Biochemist: Which surface of the target does this minibinder cover?

Structural biologist: It covers a largely nonpolar patch of strands, helices and loops on an alpha/beta fold hydrolase from Streptococcus uberis.

Biochemist: Here is the target sequence, possibly just one domain of the protein: MLFHTKSGHHIYYEVHGKGKAIVCFHGNGQSVSYFKPQLPLAAAFQLILIDTPGHGQSSPLKEKLTFAAIATEVKELLDSLDLEDYVLVGHSDGANLAVAFEMYIPKTSQECY

And here is the 88-residue starting binder: LPLPISVEVFPLPDGNLGLLIRDANGNVSFHYARYDPATDIFATEYDSTDDGRTYRMRARARRLADGRLILRIFDENGLRYEATYERR

Computed backbone of the complex, before any changes:
């Protein structure tokens, strides 16, 4: 599926299963395909797999974005999905993106303290 | 060192486990662990990255006689995480 950001980029994402939402960020040079081994988790969770900007089927980038800038565009996507509660997970650079995202968008189900 | 500091364990409808792993660097990952009836162990492996180094982590869980679950996570240098879990 494609989501069009306010900046004119597009983000490819996949939604698998139903239940508590787990938002998955791949590492540098990867795509949503990194999470194939985790797909059986969709039997109990809603997996939201995202090609971050510059990767996979999302918009190519001429210049590298900061994690904060990527998090801003991903926030637009997540807001459009009307998610009430979700957990961010990531591998390598995807984990760094998840940390940056939580700095801007704290969750009620996760404590910052 | 990508030391696990907490793991949430989720029983799945297929009889396997989901493992939500947080490490000392604040990284969060989610892994599918399969049950092997020959060994009575739930197992998965995953890569963890710290300072550009990749560590191969091996997670193993089993049911205890009293109904609790024990989870252990190893790397090539030994045991890195151990916890027990009550049934919900």
């Amino acid at each position: 599926m494609l989501f069009h950001t306010k900046s004119g980029h597009h983000i490819y994402y996949e939604v698998h299963g139903k239940g508590k939402a787990i938002v998955c960020f791949h590492g540098n040079g990867q795509s949503v395909s990194y999470f194939k081994p985790q797909l059986p988790l969709a039997a109990a969770f809603q997996l939201i797999l995202i090609d971050t900007p510059g990767h996979g089927q999302s918009s190519p980038l001429k210049e590298k974005l900061t994690f904060a800038a990527i998090a801003t565009e991903v926030k637009e996507l997540l807001d459009s999905l009307d998610l009430e509660d979700y957990v961010l997970v990531g591998h390598s650079d995807g984990a760094n993106l998840a940390v940056a995202f939580e700095m801007y968008i704290p969750k009620t189900s996760q404590e910052c303290y | 060192l990508p030391l696990p500091i907490s793991v949430e364990v989720f029983p799945l409808p297929d009889g396997n486990l989901g493992l939500l792993i947080r490490d000392a660097n604040g990284n969060v990952s989610f892994h599918y662990a399969r049950y092997d009836p020959a060994t009575d162990i739930f197992a998965t492996e995953y890569d963890s990255t710290d300072d550009g180094r990749t560590y191969r982590m091996r997670a193993r869980a089993r049911r205890l006689a009293d109904g609790r679950l024990i989870l252990r996570i190893f790397d090539e240098n030994g045991l890195r995480y151990e916890a027990t879990y009550e049934r919900r």

Structural biologist: The structures and binding changes we discuss are all computed rather than measured, reflecting how a predictive model judges each candidate's interface.

Biochemist: The first candidate has tyrosine in place of the binder's Phe10 and glutamate in place of its Asp23. Phe10, on the first strand, rests against target Phe45, while Asp23, on the second, makes no lasting contact. Should I expect a boost in binding?

Structural biologist: Yes, a boost is predicted, and this becomes the running best. Tyr10 still meets Phe45, Glu23 stays off the target, and binder Thr49 now contacts target Ser92. Tyrosine plausibly preserves the aromatic pairing, but neither mutation can be credited alone.

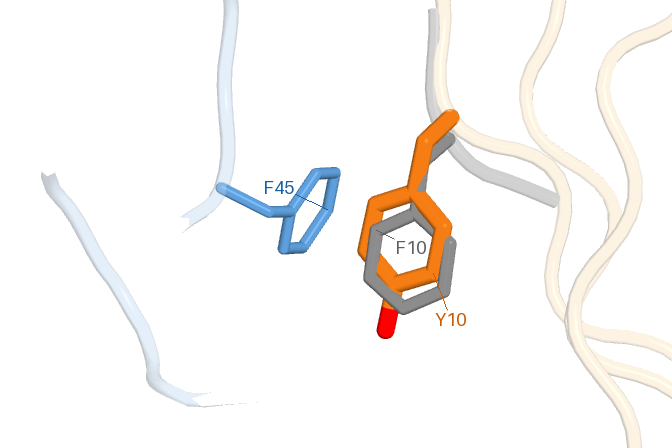
Tyrosine in place of binder Phe10 beside target Phe45, with the old side chain gray, the new one orange and the target blue. In every panel, a dashed line is a polar contact in that particular model; the description keeps to bonds found in a majority of the models.

Biochemist: Next come arginine in place of Asp40 and aspartate in place of Glu45, both on the binder's fourth strand and neither in steady touch with the target. If built, would this candidate beat the running best?

Structural biologist: Most likely, yes, according to the prediction, so both mutations carry forward. Neither new residue engages the target, so the contacts don't explain the gain.

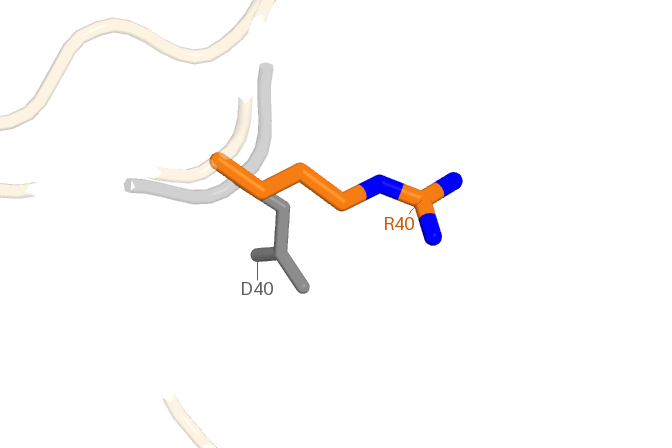
Arginine in place of binder Asp40, with no target residue near enough to draw.

Biochemist: On the binder's third strand, Phe30 nestles among target Ile22, Leu41 and Phe45, while Arg34 has no regular partner. Would glutamate in place of Phe30, with glutamine in place of Arg34, disrupt binding?

Structural biologist: Yes, predicted binding is severely disrupted, and the binder can't be placed reliably. Burying a charge among three hydrophobic side chains is the likely cost, though the two mutations aren't separated.

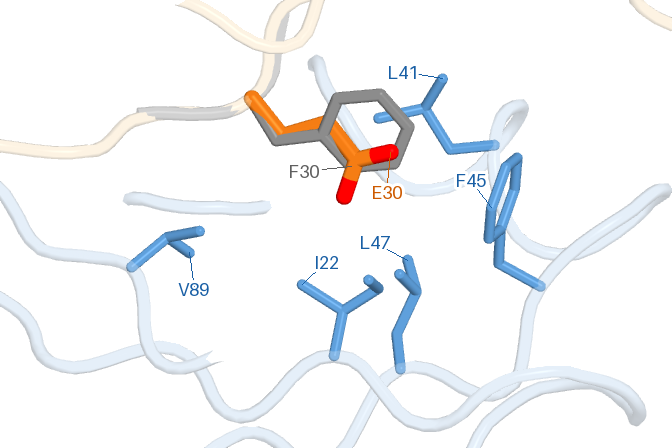
Glutamate in place of binder Phe30, overlaid on the earlier pose, with target Ile22, Leu41, Phe45, Leu47 and Val89.

Biochemist: Suppose the binder has phenylalanine back in place of Tyr10, against target Phe45, and serine in place of Asp47, a fourth-strand residue grazing target His91. Might it bind more poorly?

Structural biologist: Yes, poorer binding is expected. Phe10 keeps the Phe45 contact, but Ser47 has no steady partner. Losing the tyrosine hydroxyl or the light touch on His91 could each be responsible.

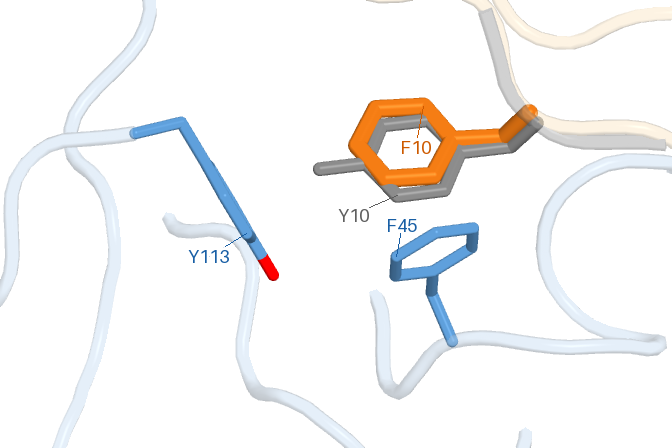
Phenylalanine in place of binder Tyr10, with target Phe45 and Tyr113.

Biochemist: Binder Ser29, on the third strand, just brushes target Val89 and Gly90. Is binding worse or better with threonine in place of Ser29?

Structural biologist: Worse, in the prediction. Yet Thr29 lies against target His91, binder Leu20 meets target Val87, and binder Phe30 adds contact with Val89 and a backbone hydrogen bond to His91. These gains don't explain the decline, and they show that a busier interface needn't be a better one.

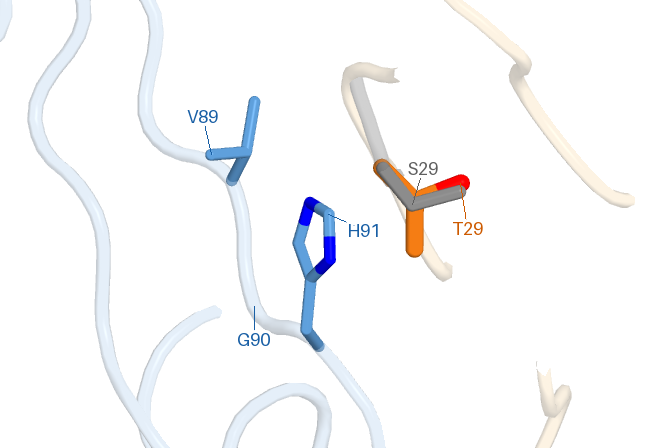
Threonine in place of binder Ser29, with target Val89, Gly90 and His91.

Biochemist: On that same binder strand, Asn27 sits against target Ala95, and Arg34 is off the interface. Should I expect isoleucine in place of each to boost binding?

Structural biologist: No, expect a steep decline. Ile27 still touches Ala95 and binder Phe30 gains target Val89, but binder Tyr32 loses its backbone hydrogen bond to target Gln38, and binder Thr49 leaves target Ser92. The binder may be sitting differently, through either mutation or both.

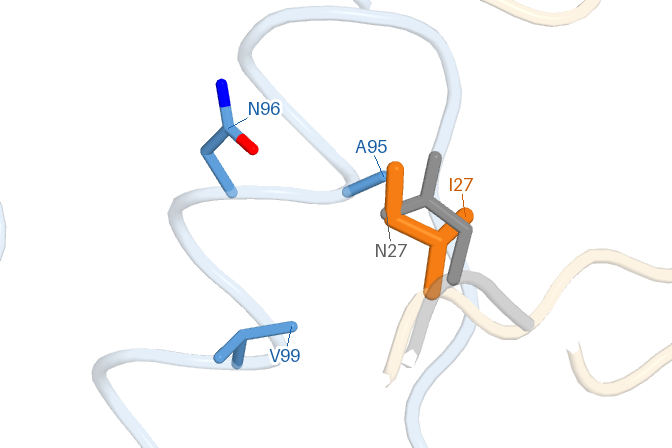
Isoleucine in place of binder Asn27, with target Ala95, Asn96 and Val99.

Biochemist: In the running best, Thr49 on the fourth strand leans on Ser92 in a target loop. Would a candidate with valine in place of Thr49 bind better?

Structural biologist: Most likely, yes. It is predicted to improve and becomes the running best. Val49 keeps the Ser92 contact. Valine has nearly threonine's shape, with a methyl for the hydroxyl, so this spot seems to reward packing over hydrogen bonding.

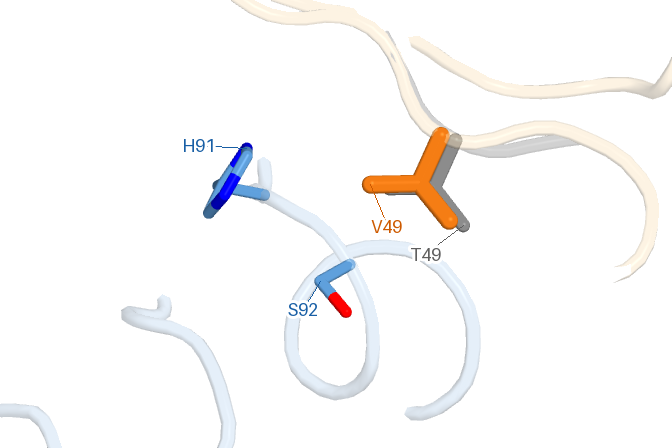
Valine in place of binder Thr49, with target His91 and Ser92.

Biochemist: Take glutamate in place of binder Tyr10, the partner of target Phe45, with serine in place of binder Asp47, which skims target His91. Would that disrupt binding?

Structural biologist: Yes, modelled binding suffers badly, and no dependable arrangement emerges. Ser47 also appears in the milder decline with Phe10, which suggests that trading the ring for a charge does the extra harm.

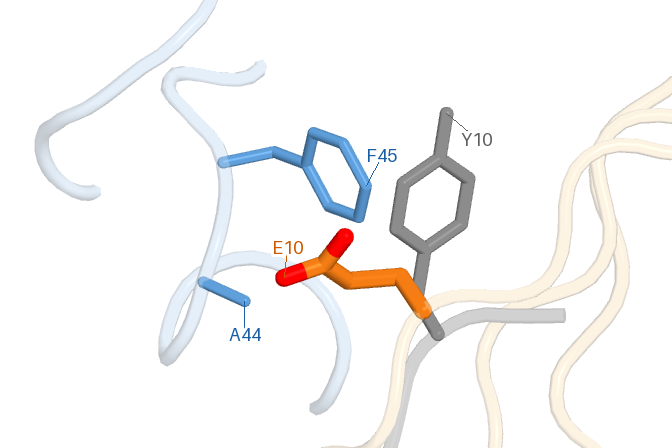
Glutamate in place of binder Tyr10, with target Ala44 and Phe45.

Biochemist: Pro13, in a binder loop, rests on target Ala43, and Leu17, on the binder's second strand, lightly touches target Leu41. Might leucine in place of Pro13, with methionine in place of Leu17, weaken binding?

Structural biologist: Yes, much poorer binding is expected, and the binder's position becomes uncertain. Proline's rigid ring may hold the loop in shape, although the methionine could also contribute.

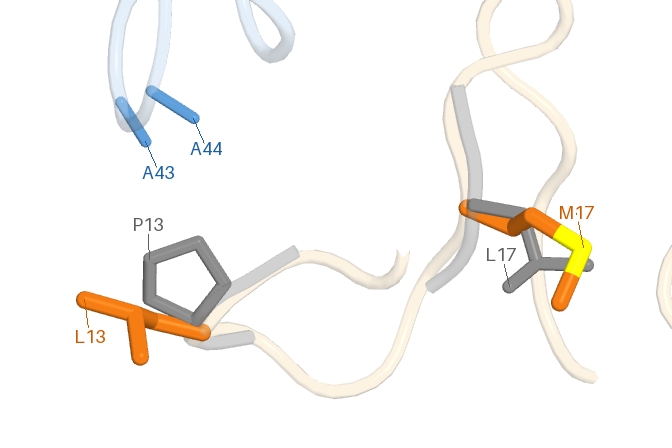
Leucine in place of binder Pro13 and methionine in place of Leu17, overlaid on the earlier pose, with target Ala43 and Ala44.

Biochemist: Leu12, on the binder's first strand, presses on target Leu41, and binder Phe30 contacts target Ile22, Leu41 and Phe45. Is binding worse or better with valine in place of Leu12 and leucine in place of Phe30?

Structural biologist: Worse, as computed. Leu30 keeps those partners, but Val12 only grazes target Pro40, Leu41, Ala43 and Ala44, and binder Tyr32 loses its hydrogen bond to target Gln38. The smaller side chains probably suit the nonpolar surface but fill it less well.

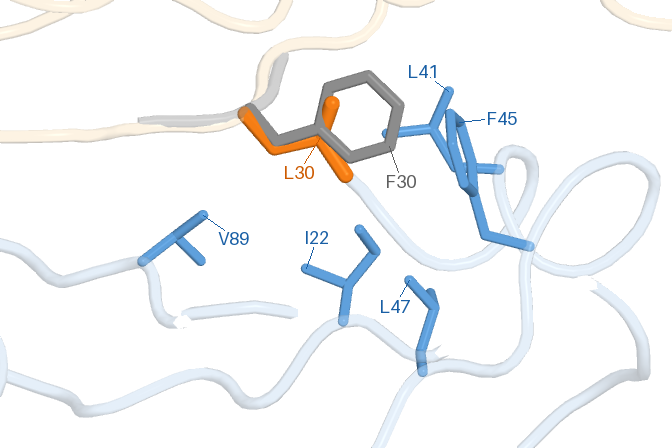
Leucine in place of binder Phe30, with target Ile22, Leu41, Phe45, Leu47 and Val89.

Biochemist: Consider arginine in place of binder Pro13, which meets target Ala43, and alanine in place of binder Ser29, which brushes target Val89 and Gly90. Should I expect a boost?

Structural biologist: No, expect a large drop, with no trustworthy placement of the binder. Both candidates lacking Pro13 fare badly, which fits a role in shaping the loop, but each carries a second mutation.

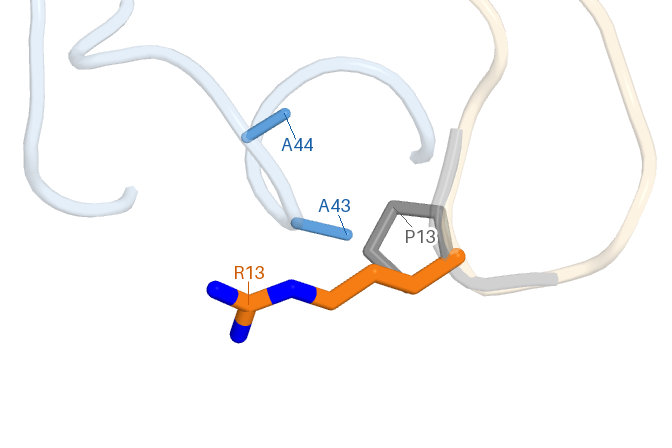
Arginine in place of binder Pro13, overlaid on the earlier pose, with target Ala43 and Ala44.

Biochemist: Tyr32, on the binder's third strand, lies over target Pro40 and Leu41 and has that backbone hydrogen bond to Gln38. Would leucine in place of Tyr32 beat the running best?

Structural biologist: Probably not; it is predicted to fall far short. The complex is too uncertain to read contacts from. Leucine lacks both the broad ring and the hydroxyl, so it presumably can't match tyrosine's fit against this helix.

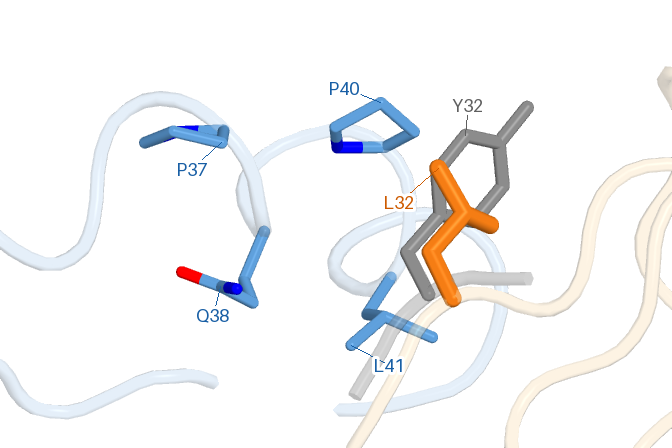
Leucine in place of binder Tyr32, with target Pro37, Gln38, Pro40 and Leu41.

Biochemist: Leu20, on the binder's second strand, only just reaches target Val87 and Val89. Would tyrosine in place of Leu20 disrupt binding?

Structural biologist: Yes, heavily, in the prediction, which finds no convincing way to seat the binder. A light contact needn't mean spare room, and the bulkier, more polar tyrosine may crowd the target's strand.

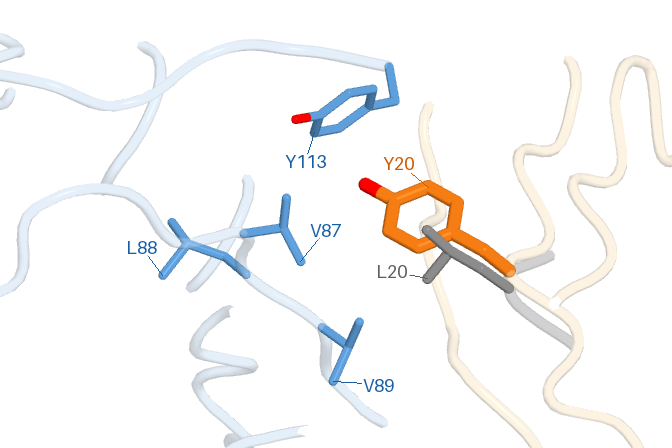
Tyrosine in place of binder Leu20, with target Val87, Leu88, Val89 and Tyr113.

Biochemist: What about arginine in place of binder Tyr10, the ring beside target Phe45, as a lone mutation? Might that bind more poorly?

Structural biologist: Yes, far poorer binding is expected, with the binder's placement unresolved. Candidates with either charge here do badly, so I infer that this position needs an uncharged ring against Phe45.

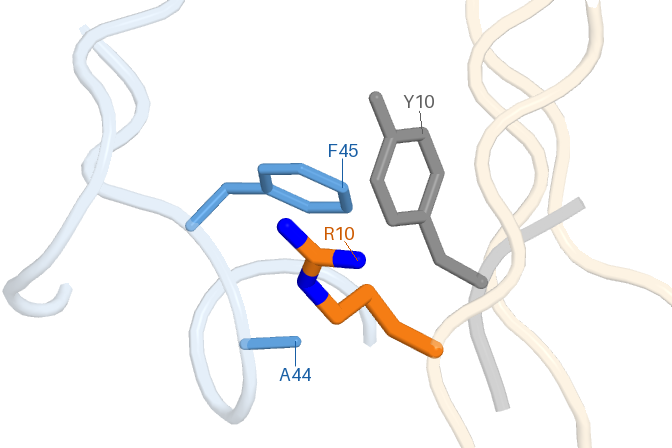
Arginine in place of binder Tyr10, with target Ala44 and Phe45.

Biochemist: Binder Leu12 and Tyr32 share target Leu41, and Tyr32 also engages target Gln38 and Pro40. Is binding worse or better with histidine in place of Leu12 and phenylalanine in place of Tyr32?

Structural biologist: Much worse, by prediction, and no credible complex results. A polar histidine may sit poorly against Leu41, or the tyrosine hydroxyl may matter; this pair can't tell us which.

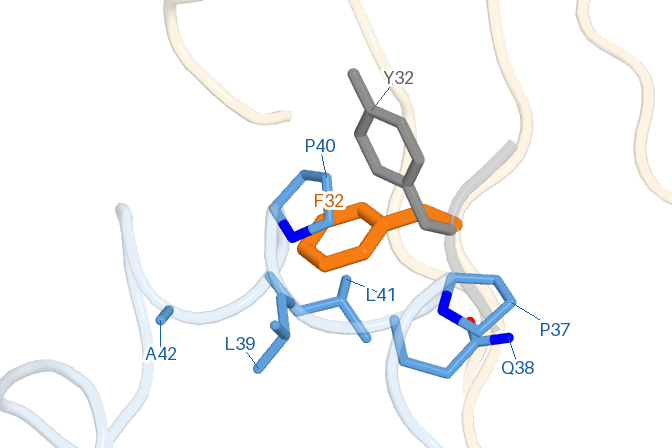
Phenylalanine in place of binder Tyr32, overlaid on the earlier pose, with target Pro37 through Ala42.

Biochemist: Should I expect a boost from arginine in place of binder Asn27, which touches Ala95 on a target helix?

Structural biologist: No, expect a sharp decline. Arg27 keeps Ala95 and hydrogen-bonds to target Asn96. Binder Phe30 gains target Val89 and a backbone hydrogen bond to target His91, which binder His31 also touches. However, binder Tyr32 loses its bond to target Gln38, as in the Ile27 candidate. Perhaps a bulkier residue here shifts the strand at the expense of its other end.

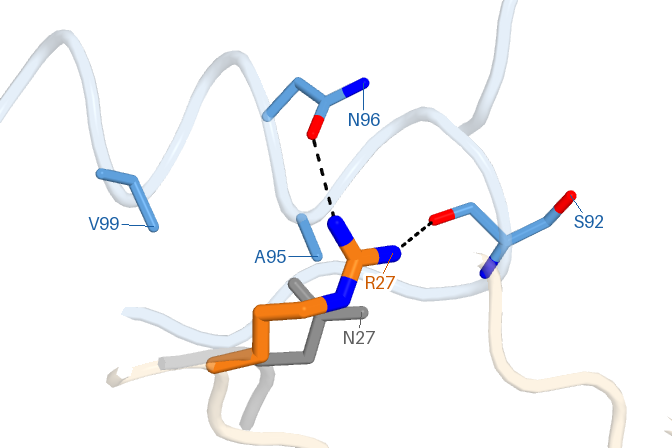
Arginine in place of binder Asn27, with target Ser92, Ala95, Asn96 and Val99.

Biochemist: Which design comes out best overall?

Structural biologist: The one carrying Tyr10, Glu23, Arg40, Asp45 and Val49, which has a confidently modelled interface and is predicted to bind far better than the start. Its sequence is: LPLPISVEVYPLPDGNLGLLIREANGNVSFHYARYDPATRIFATDYDSVDDGRTYRMRARARRLADGRLILRIFDENGLRYEATYERR

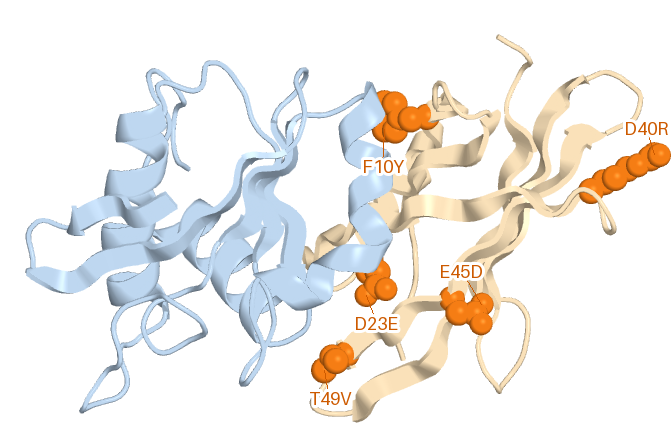
The whole final complex, with the target pale blue, the binder pale orange and side chains that differ from the start as orange spheres.

Biochemist: So what does this target want from a binder?

Structural biologist: The predictions favor snug nonpolar cover for target Ile22, Leu41 and Phe45. On the binder, that means an aromatic ring at position 10, with tyrosine in the best design, plus leucine at 12 and phenylalanine at 30. They favor tyrosine at 32, bonded to target Gln38, and probably proline at 13, against target Ala43. The evidence for positions 12, 13 and 30 comes only from paired mutations.

Further along, binder Val28 rests on target Val89 and pairs backbone to backbone with target Gly90. Around it, the predictions prefer modest binder side chains: asparagine at 27, serine at 29, leucine at 20 and valine at 49. They disfavor charges facing the hydrophobic patch, smaller residues within it, added bulk at 20, 27 or 29, and new contacts that come at the cost of the hydrogen bond to target Gln38.